Reading a minibinder's interface with the ParE toxin

The binder covers a largely helical surface of ParE, the toxin of an archaeal parDE type II toxin-antitoxin system. Leucine and phenylalanine side chains lie there among charged and polar ones. The binder is a helical protein of 64 residues. Every structure and every verdict on binding below is computed, and none is measured.

Target sequence: MLLNIMYEIRSIPLFDDVFSKIIPLNKQDDFKRRILKLSENPYAGKPLGYKYLREIKLDKFRVYYMVFDKEVIVLLITVSDKKTQKKTIDFIKQNTHLFKEIVKNINNKGVM

Starting binder: MSAFKKLIDFYKKKFKKYGNKDRRKRADILLQLAFLYSMADDDEEYEKAKKLVKELEKEFKKEQ

Each variant is built from, and compared with, the reference, meaning the best design so far. Mutations are always in the binder.

Q: Is the alanine 3 to tryptophan variant likely to gain or lose affinity?

A: Likely to lose a great deal. Ala3, in the first helix, has no steady contact, whereas the tryptophan lies against target Val18, Lys21 and Ile22. The binder shifts, and its Asp28 and Leu31 leave target Pro13 and Phe91. The bulky ring may win its contacts at the expense of the overall fit.

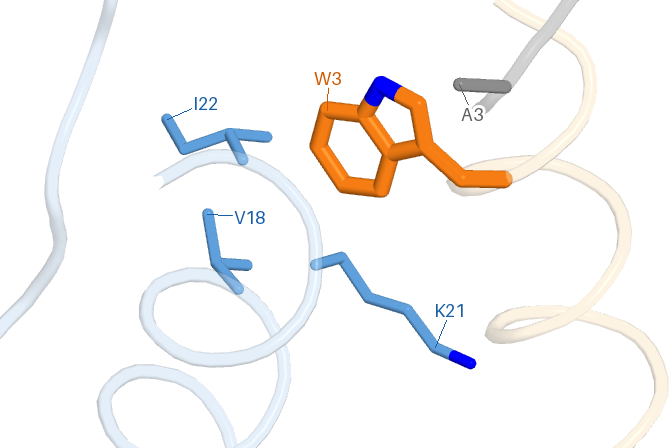
Alanine 3 to tryptophan near target Val18, Lys21 and Ile22, with the old side chain gray, the new one orange and target residues blue. The close-ups each come from a single predicted structure, whose polar contacts are dashed; a bond that most other predictions lack is treated as absent in the text.

Q: Take glutamine 32 to tyrosine with alanine 40 to glutamine: gain, loss or wash?

A: A predicted wash. In the second helix, Tyr32 still touches target Pro13 and Leu14, but gives up the glutamine's hydrogen bonds to the Pro13 backbone and Asp17. Loop position 40 keeps its backbone hydrogen bond to target Lys87. New contacts elsewhere may offset the losses.

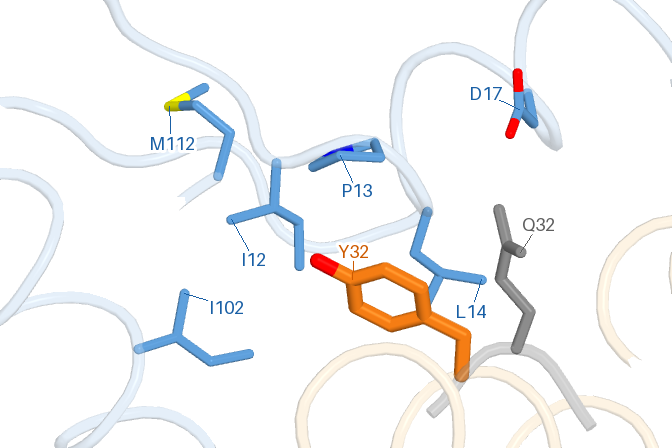
Glutamine 32 to tyrosine beside target Pro13, Leu14 and Asp17.

Q: Does methionine 39 to glutamine help or hurt?

A: Neither, by prediction. Met39 ends the second helix, resting against target Lys87 and Thr88 with a backbone hydrogen bond to Lys87. Glutamine exchanges all this for a hydrogen bond to Thr88, apparently an even trade.

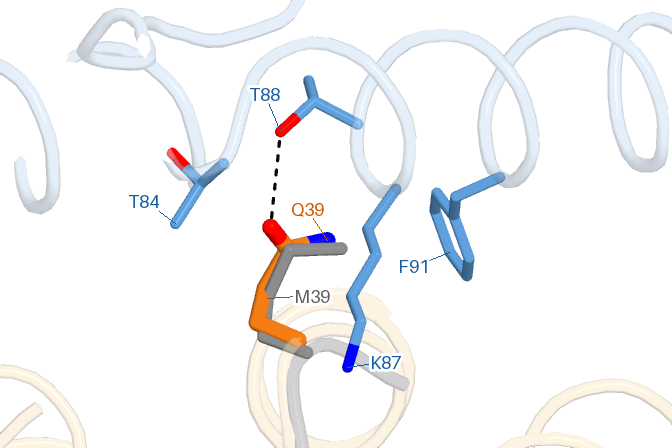
Methionine 39 to glutamine near target Lys87 and Thr88.

Q: Should valine 53 to tyrosine go into affinity maturation?

A: No; it is predicted to undermine binding badly. Val53, in the third helix, meets target Asn95 and Leu98, and tyrosine keeps only Leu98. The binder moves, taking its Leu31 and Ala34 off target Phe91, which suggests the ring is too large here.

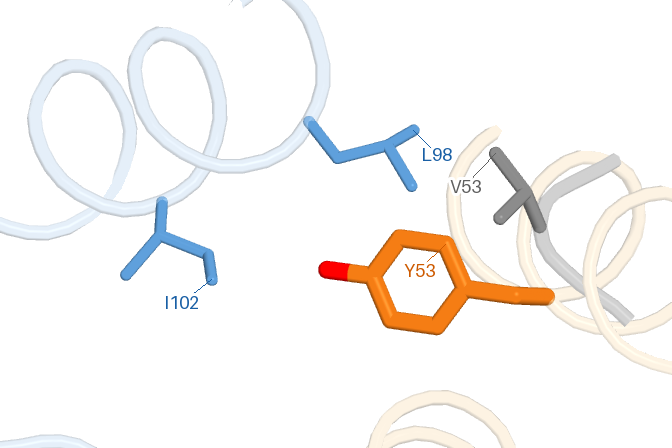
Valine 53 to tyrosine near target Leu98 and Ile102, with the old binder superimposed on the variant's pose.

Q: What would you expect leucine 31 to alanine to do to binding?

A: Strengthen it, the prediction says, and this variant becomes the reference. Leu31, in the second helix, presses against target Phe91 and Phe99, while alanine only grazes these and Leu14 and Leu98. The binder resettles. Its Leu7 and Tyr11 let go of target Lys21 and Asp17, its Arg23 forms a salt bridge with target Glu101, and its Ala27 meets target Ile102. The smaller side chain probably lets the helix seat better.

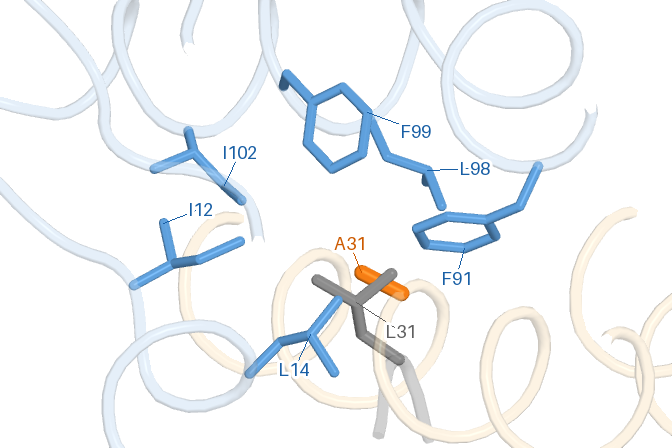
Leucine 31 to alanine among target Leu14, Phe91, Leu98 and Phe99.

Q: How does alanine 31 to lysine affect affinity?

A: Predicted affinity falls sharply, and no reliable binding arrangement emerges. Ala31 faces hydrophobic target residues, where a long, charged side chain would plausibly lack both room and water.

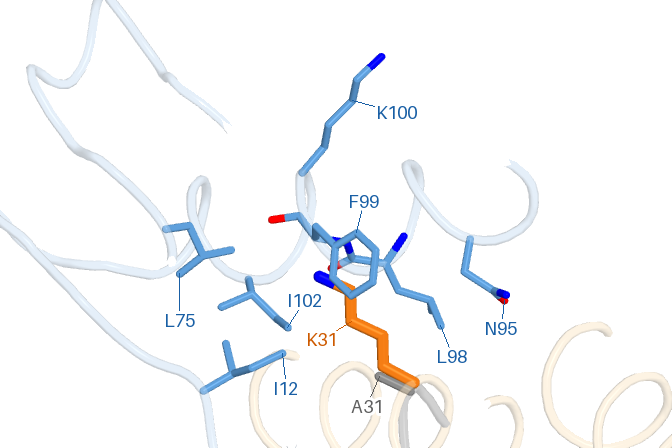
Alanine 31 to lysine near target Leu98, Phe99 and Ile102, with the variant superimposed on the reference pose.

Q: Is the arginine 24 to proline variant likely to gain or lose affinity?

A: Likely to lose heavily. Arg24, early in the second helix, touches target Ile102 and sits near the similarly charged target Arg10. Proline removes that possible repulsion, but touches target Asn105 instead of Ile102. Lost reach or a disturbed helix could be responsible.

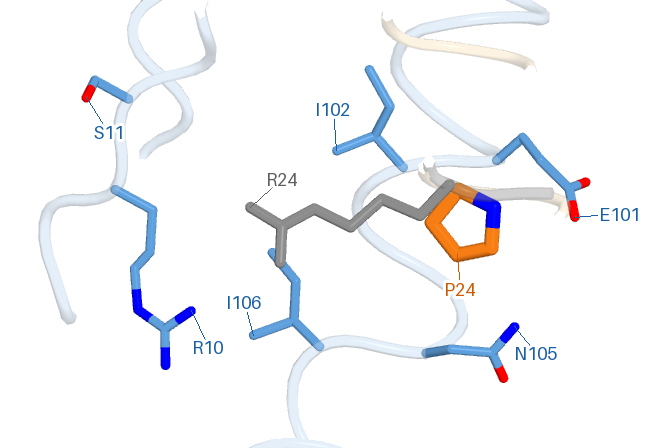
Arginine 24 to proline near target Arg10, Ile102 and Asn105.

Q: Is phenylalanine 60 to threonine a gain, a loss or a wash?

A: A large predicted loss, leaving the binder's placement uncertain. Phe60, in the third helix, lies against target Glu101. A short, branched threonine probably cannot cover the same surface, and it also suits helices less well.

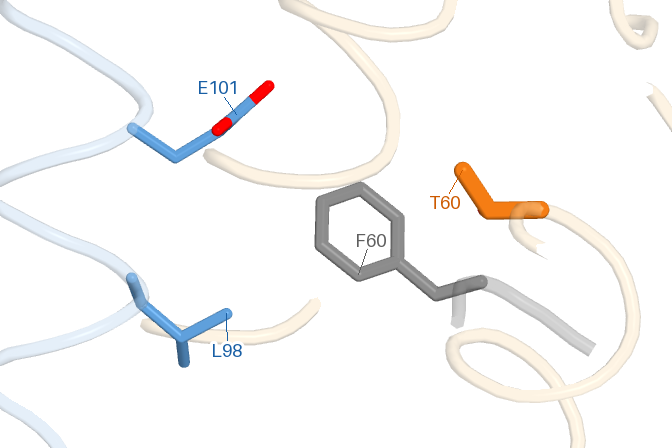
Phenylalanine 60 to threonine near target Leu98 and Glu101.

Q: Does alanine 31 to glycine help or hurt?

A: It hurts severely in the prediction, which finds no dependable docking. Glycine removes the methyl group that brushes the target's hydrophobic patch, and it tends to loosen helices. With leucine and lysine also faring worse than alanine, this position seems to need a small, nonpolar helix former.

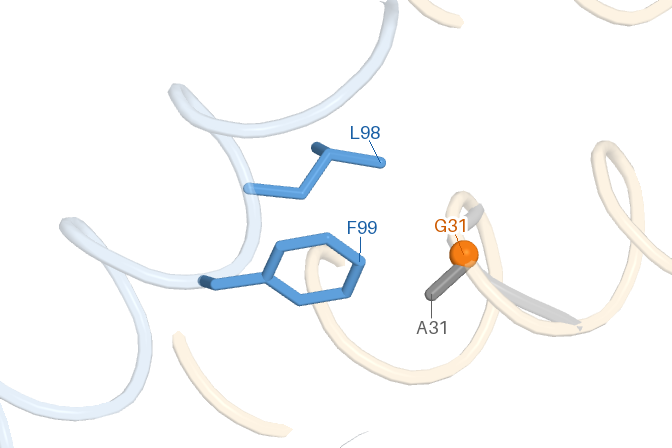
Alanine 31 to glycine near target Leu98 and Phe99, with the variant overlaid on the reference pose.

Q: Should arginine 24 to glutamine and serine 38 to lysine go forward together?

A: No; predicted binding is far weaker, with no trustworthy model of the complex. In the reference, Arg24 touches target Ile102, and Ser38, late in the same helix, touches target Phe91. Lysine might crowd that ring, but either mutation could be at fault.

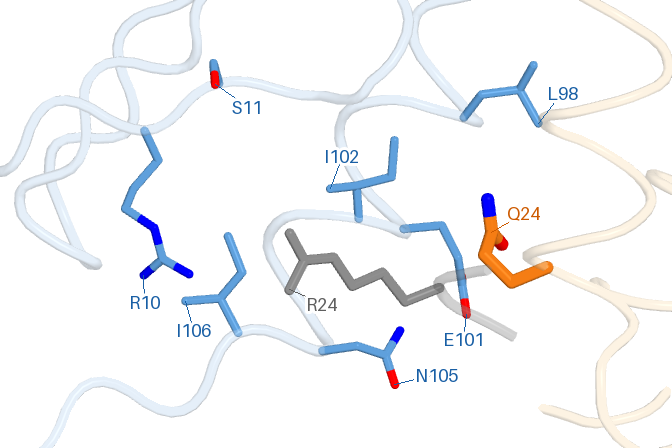
Arginine 24 to glutamine near target Arg10, Ile102 and Asn105, with the variant overlaid on the reference pose.

Q: What, if anything, would arginine 23 to lysine do to binding?

A: Probably weaken it greatly; the computation cannot place this variant with assurance. Lysine keeps the charge that Arg23 offers target Glu101. The salt bridge may therefore depend on arginine's longer reach and its flat tip, which can donate several hydrogen bonds.

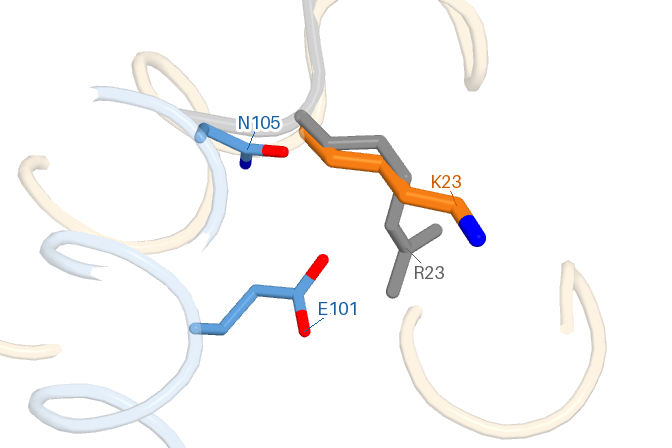
Arginine 23 to lysine near target Glu101 and Asn105.

Q: What is the effect of aspartate 28 to glutamate on affinity?

A: Predicted affinity increases, making this the new reference. Asp28, in the second helix, touches target Pro13, and glutamate touches both Pro13 and Ile102. The charge is unchanged, so the extra methylene probably helps by spanning the two, perhaps aided by glutamate's greater liking for helices.

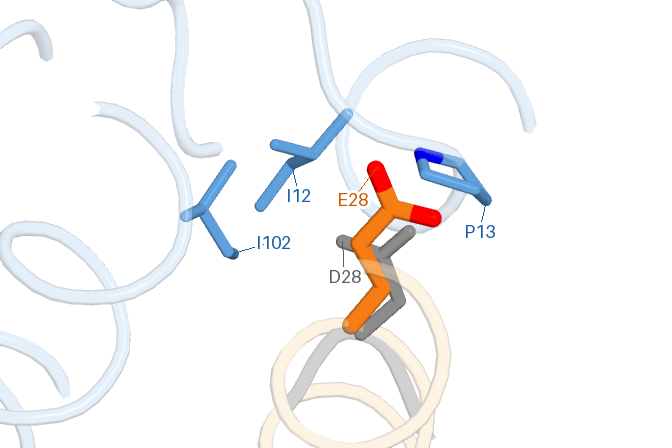
Aspartate 28 to glutamate beside target Ile12, Pro13 and Ile102.

Q: Is the alanine 27 to leucine variant likely to gain or lose affinity?

A: Likely to lose a lot. Leucine keeps the alanine's contacts with target Glu101 and Ile102 and adds Asn105. However, binder Glu57 no longer rests against target His97, nor binder Phe60 against Glu101. Added bulk on the second helix may prop the third away from the target.

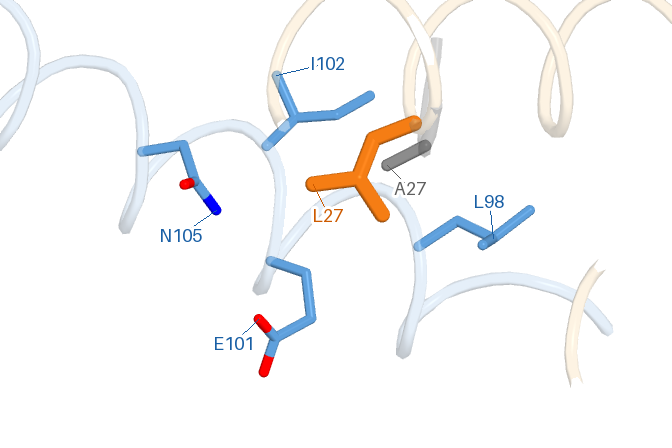
Alanine 27 to leucine near target Glu101, Ile102 and Asn105.

Q: Now serine 2 to threonine with phenylalanine 35 to tyrosine: gain, loss or wash?

A: A wash, as modelled, so the reference stays. Position 2, at the start of the chain, has no lasting contact either way. Tyr35, in the second helix, meets target Leu14, Val18 and Phe91 just as phenylalanine does, suggesting that the ring does the work.

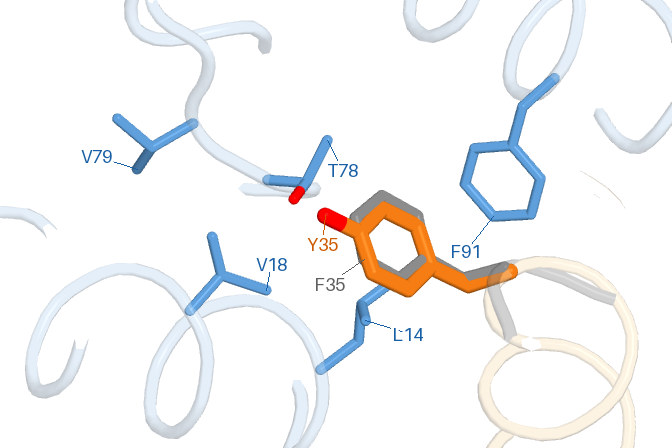
Phenylalanine 35 to tyrosine among target Leu14, Val18 and Phe91.

Q: Does arginine 23 to histidine, together with methionine 39 to glutamate, help or hurt?

A: It is predicted to hurt greatly. His23 replaces the salt bridge to target Glu101 with a hydrogen bond. Glu39 only skims target Lys87, despite their opposite charges, whereas methionine lies against both Lys87 and Thr88. The result fits a need for arginine at 23, though the two effects cannot be separated.

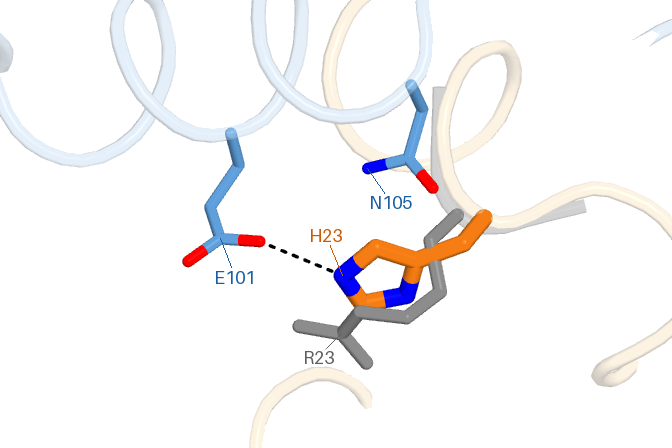
Arginine 23 to histidine near target Glu101 and Asn105.

Q: Should arginine 24 to glutamate and methionine 39 to isoleucine go into affinity maturation?

A: No; modelled binding suffers badly. Arg24 now touches target Ile106, while glutamate touches Ile102 and Asn105 instead. Ile39 makes only faint contact with target Lys87 and Thr88. Neither mutation can be singled out, but removing the like charge near target Arg10 again brings no net benefit.

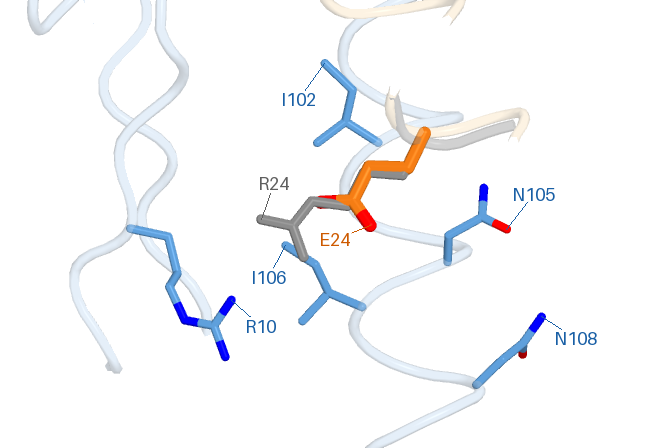
Arginine 24 to glutamate near target Arg10, Ile102, Asn105 and Ile106.

Q: What would you expect from arginine 26 to lysine with lysine 58 to glutamate?

A: Stronger binding is predicted, and the pair is carried forward. These positions, in the second and third helices, have no steady target contact before or after. Binder Arg23 does gain a contact with target Asn105, but the contacts do not clearly explain the improvement or assign it to either mutation.

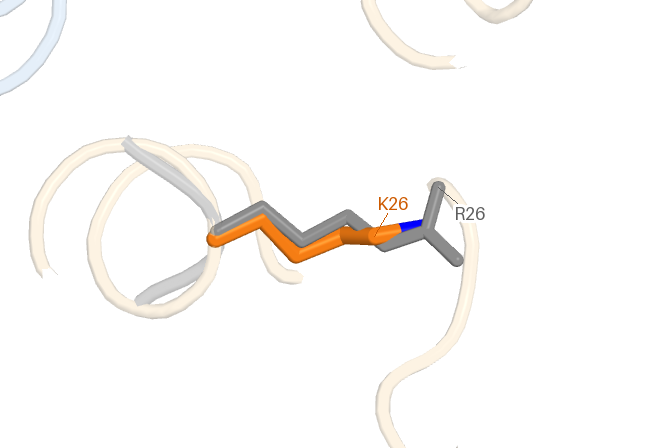
Arginine 26 to lysine, with no target residue close enough to be drawn.

That variant is the best overall, predicted to bind far better than the starting design, with a confidently modelled interface. It carries leucine 31 to alanine, aspartate 28 to glutamate, arginine 26 to lysine and lysine 58 to glutamate.

Final binder: MSAFKKLIDFYKKKFKKYGNKDRRKKAEILAQLAFLYSMADDDEEYEKAKKLVKELEEEFKKEQ

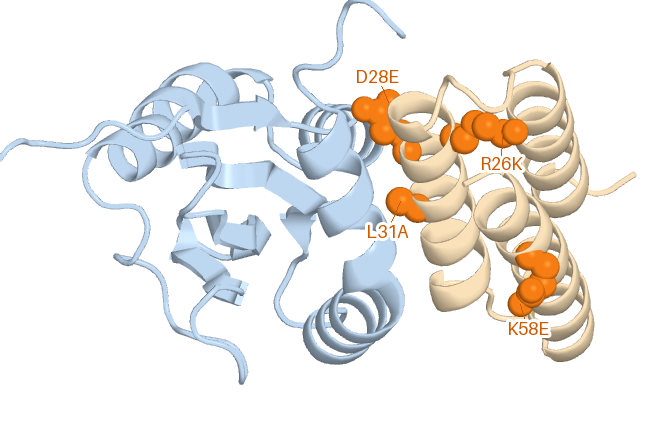
The final complex, with the target pale blue, the binder pale orange and side chains that differ from the start as orange spheres.

The predictions favor a binder whose second helix lies close along the target's hydrophobic patch, with alanine at 27 and 31. They favor glutamate at 28, spanning target Pro13 and Ile102, and arginine at 23, pairing with target Glu101. An aromatic ring at 35 covers target Leu14, Val18 and Phe91, and binder Ala34 and Ser38 also meet Phe91. Binder Gln32 hydrogen-bonds to target Asp17 and Met39 rests against target Lys87 and Thr88, though each tolerates a substitution in the starting design. In the third helix, Glu57 meets target His97, and Phe60 is worth keeping against target Glu101.

The predictions argue against large rings at binder positions 3 and 53, leucine at 27, and lysine or glycine at 31. Every variant that replaces binder Arg23 or Arg24 fares much worse, although some carry a second mutation. On this surface, a close fit appears to count for more than the extra contacts of a bulky side chain.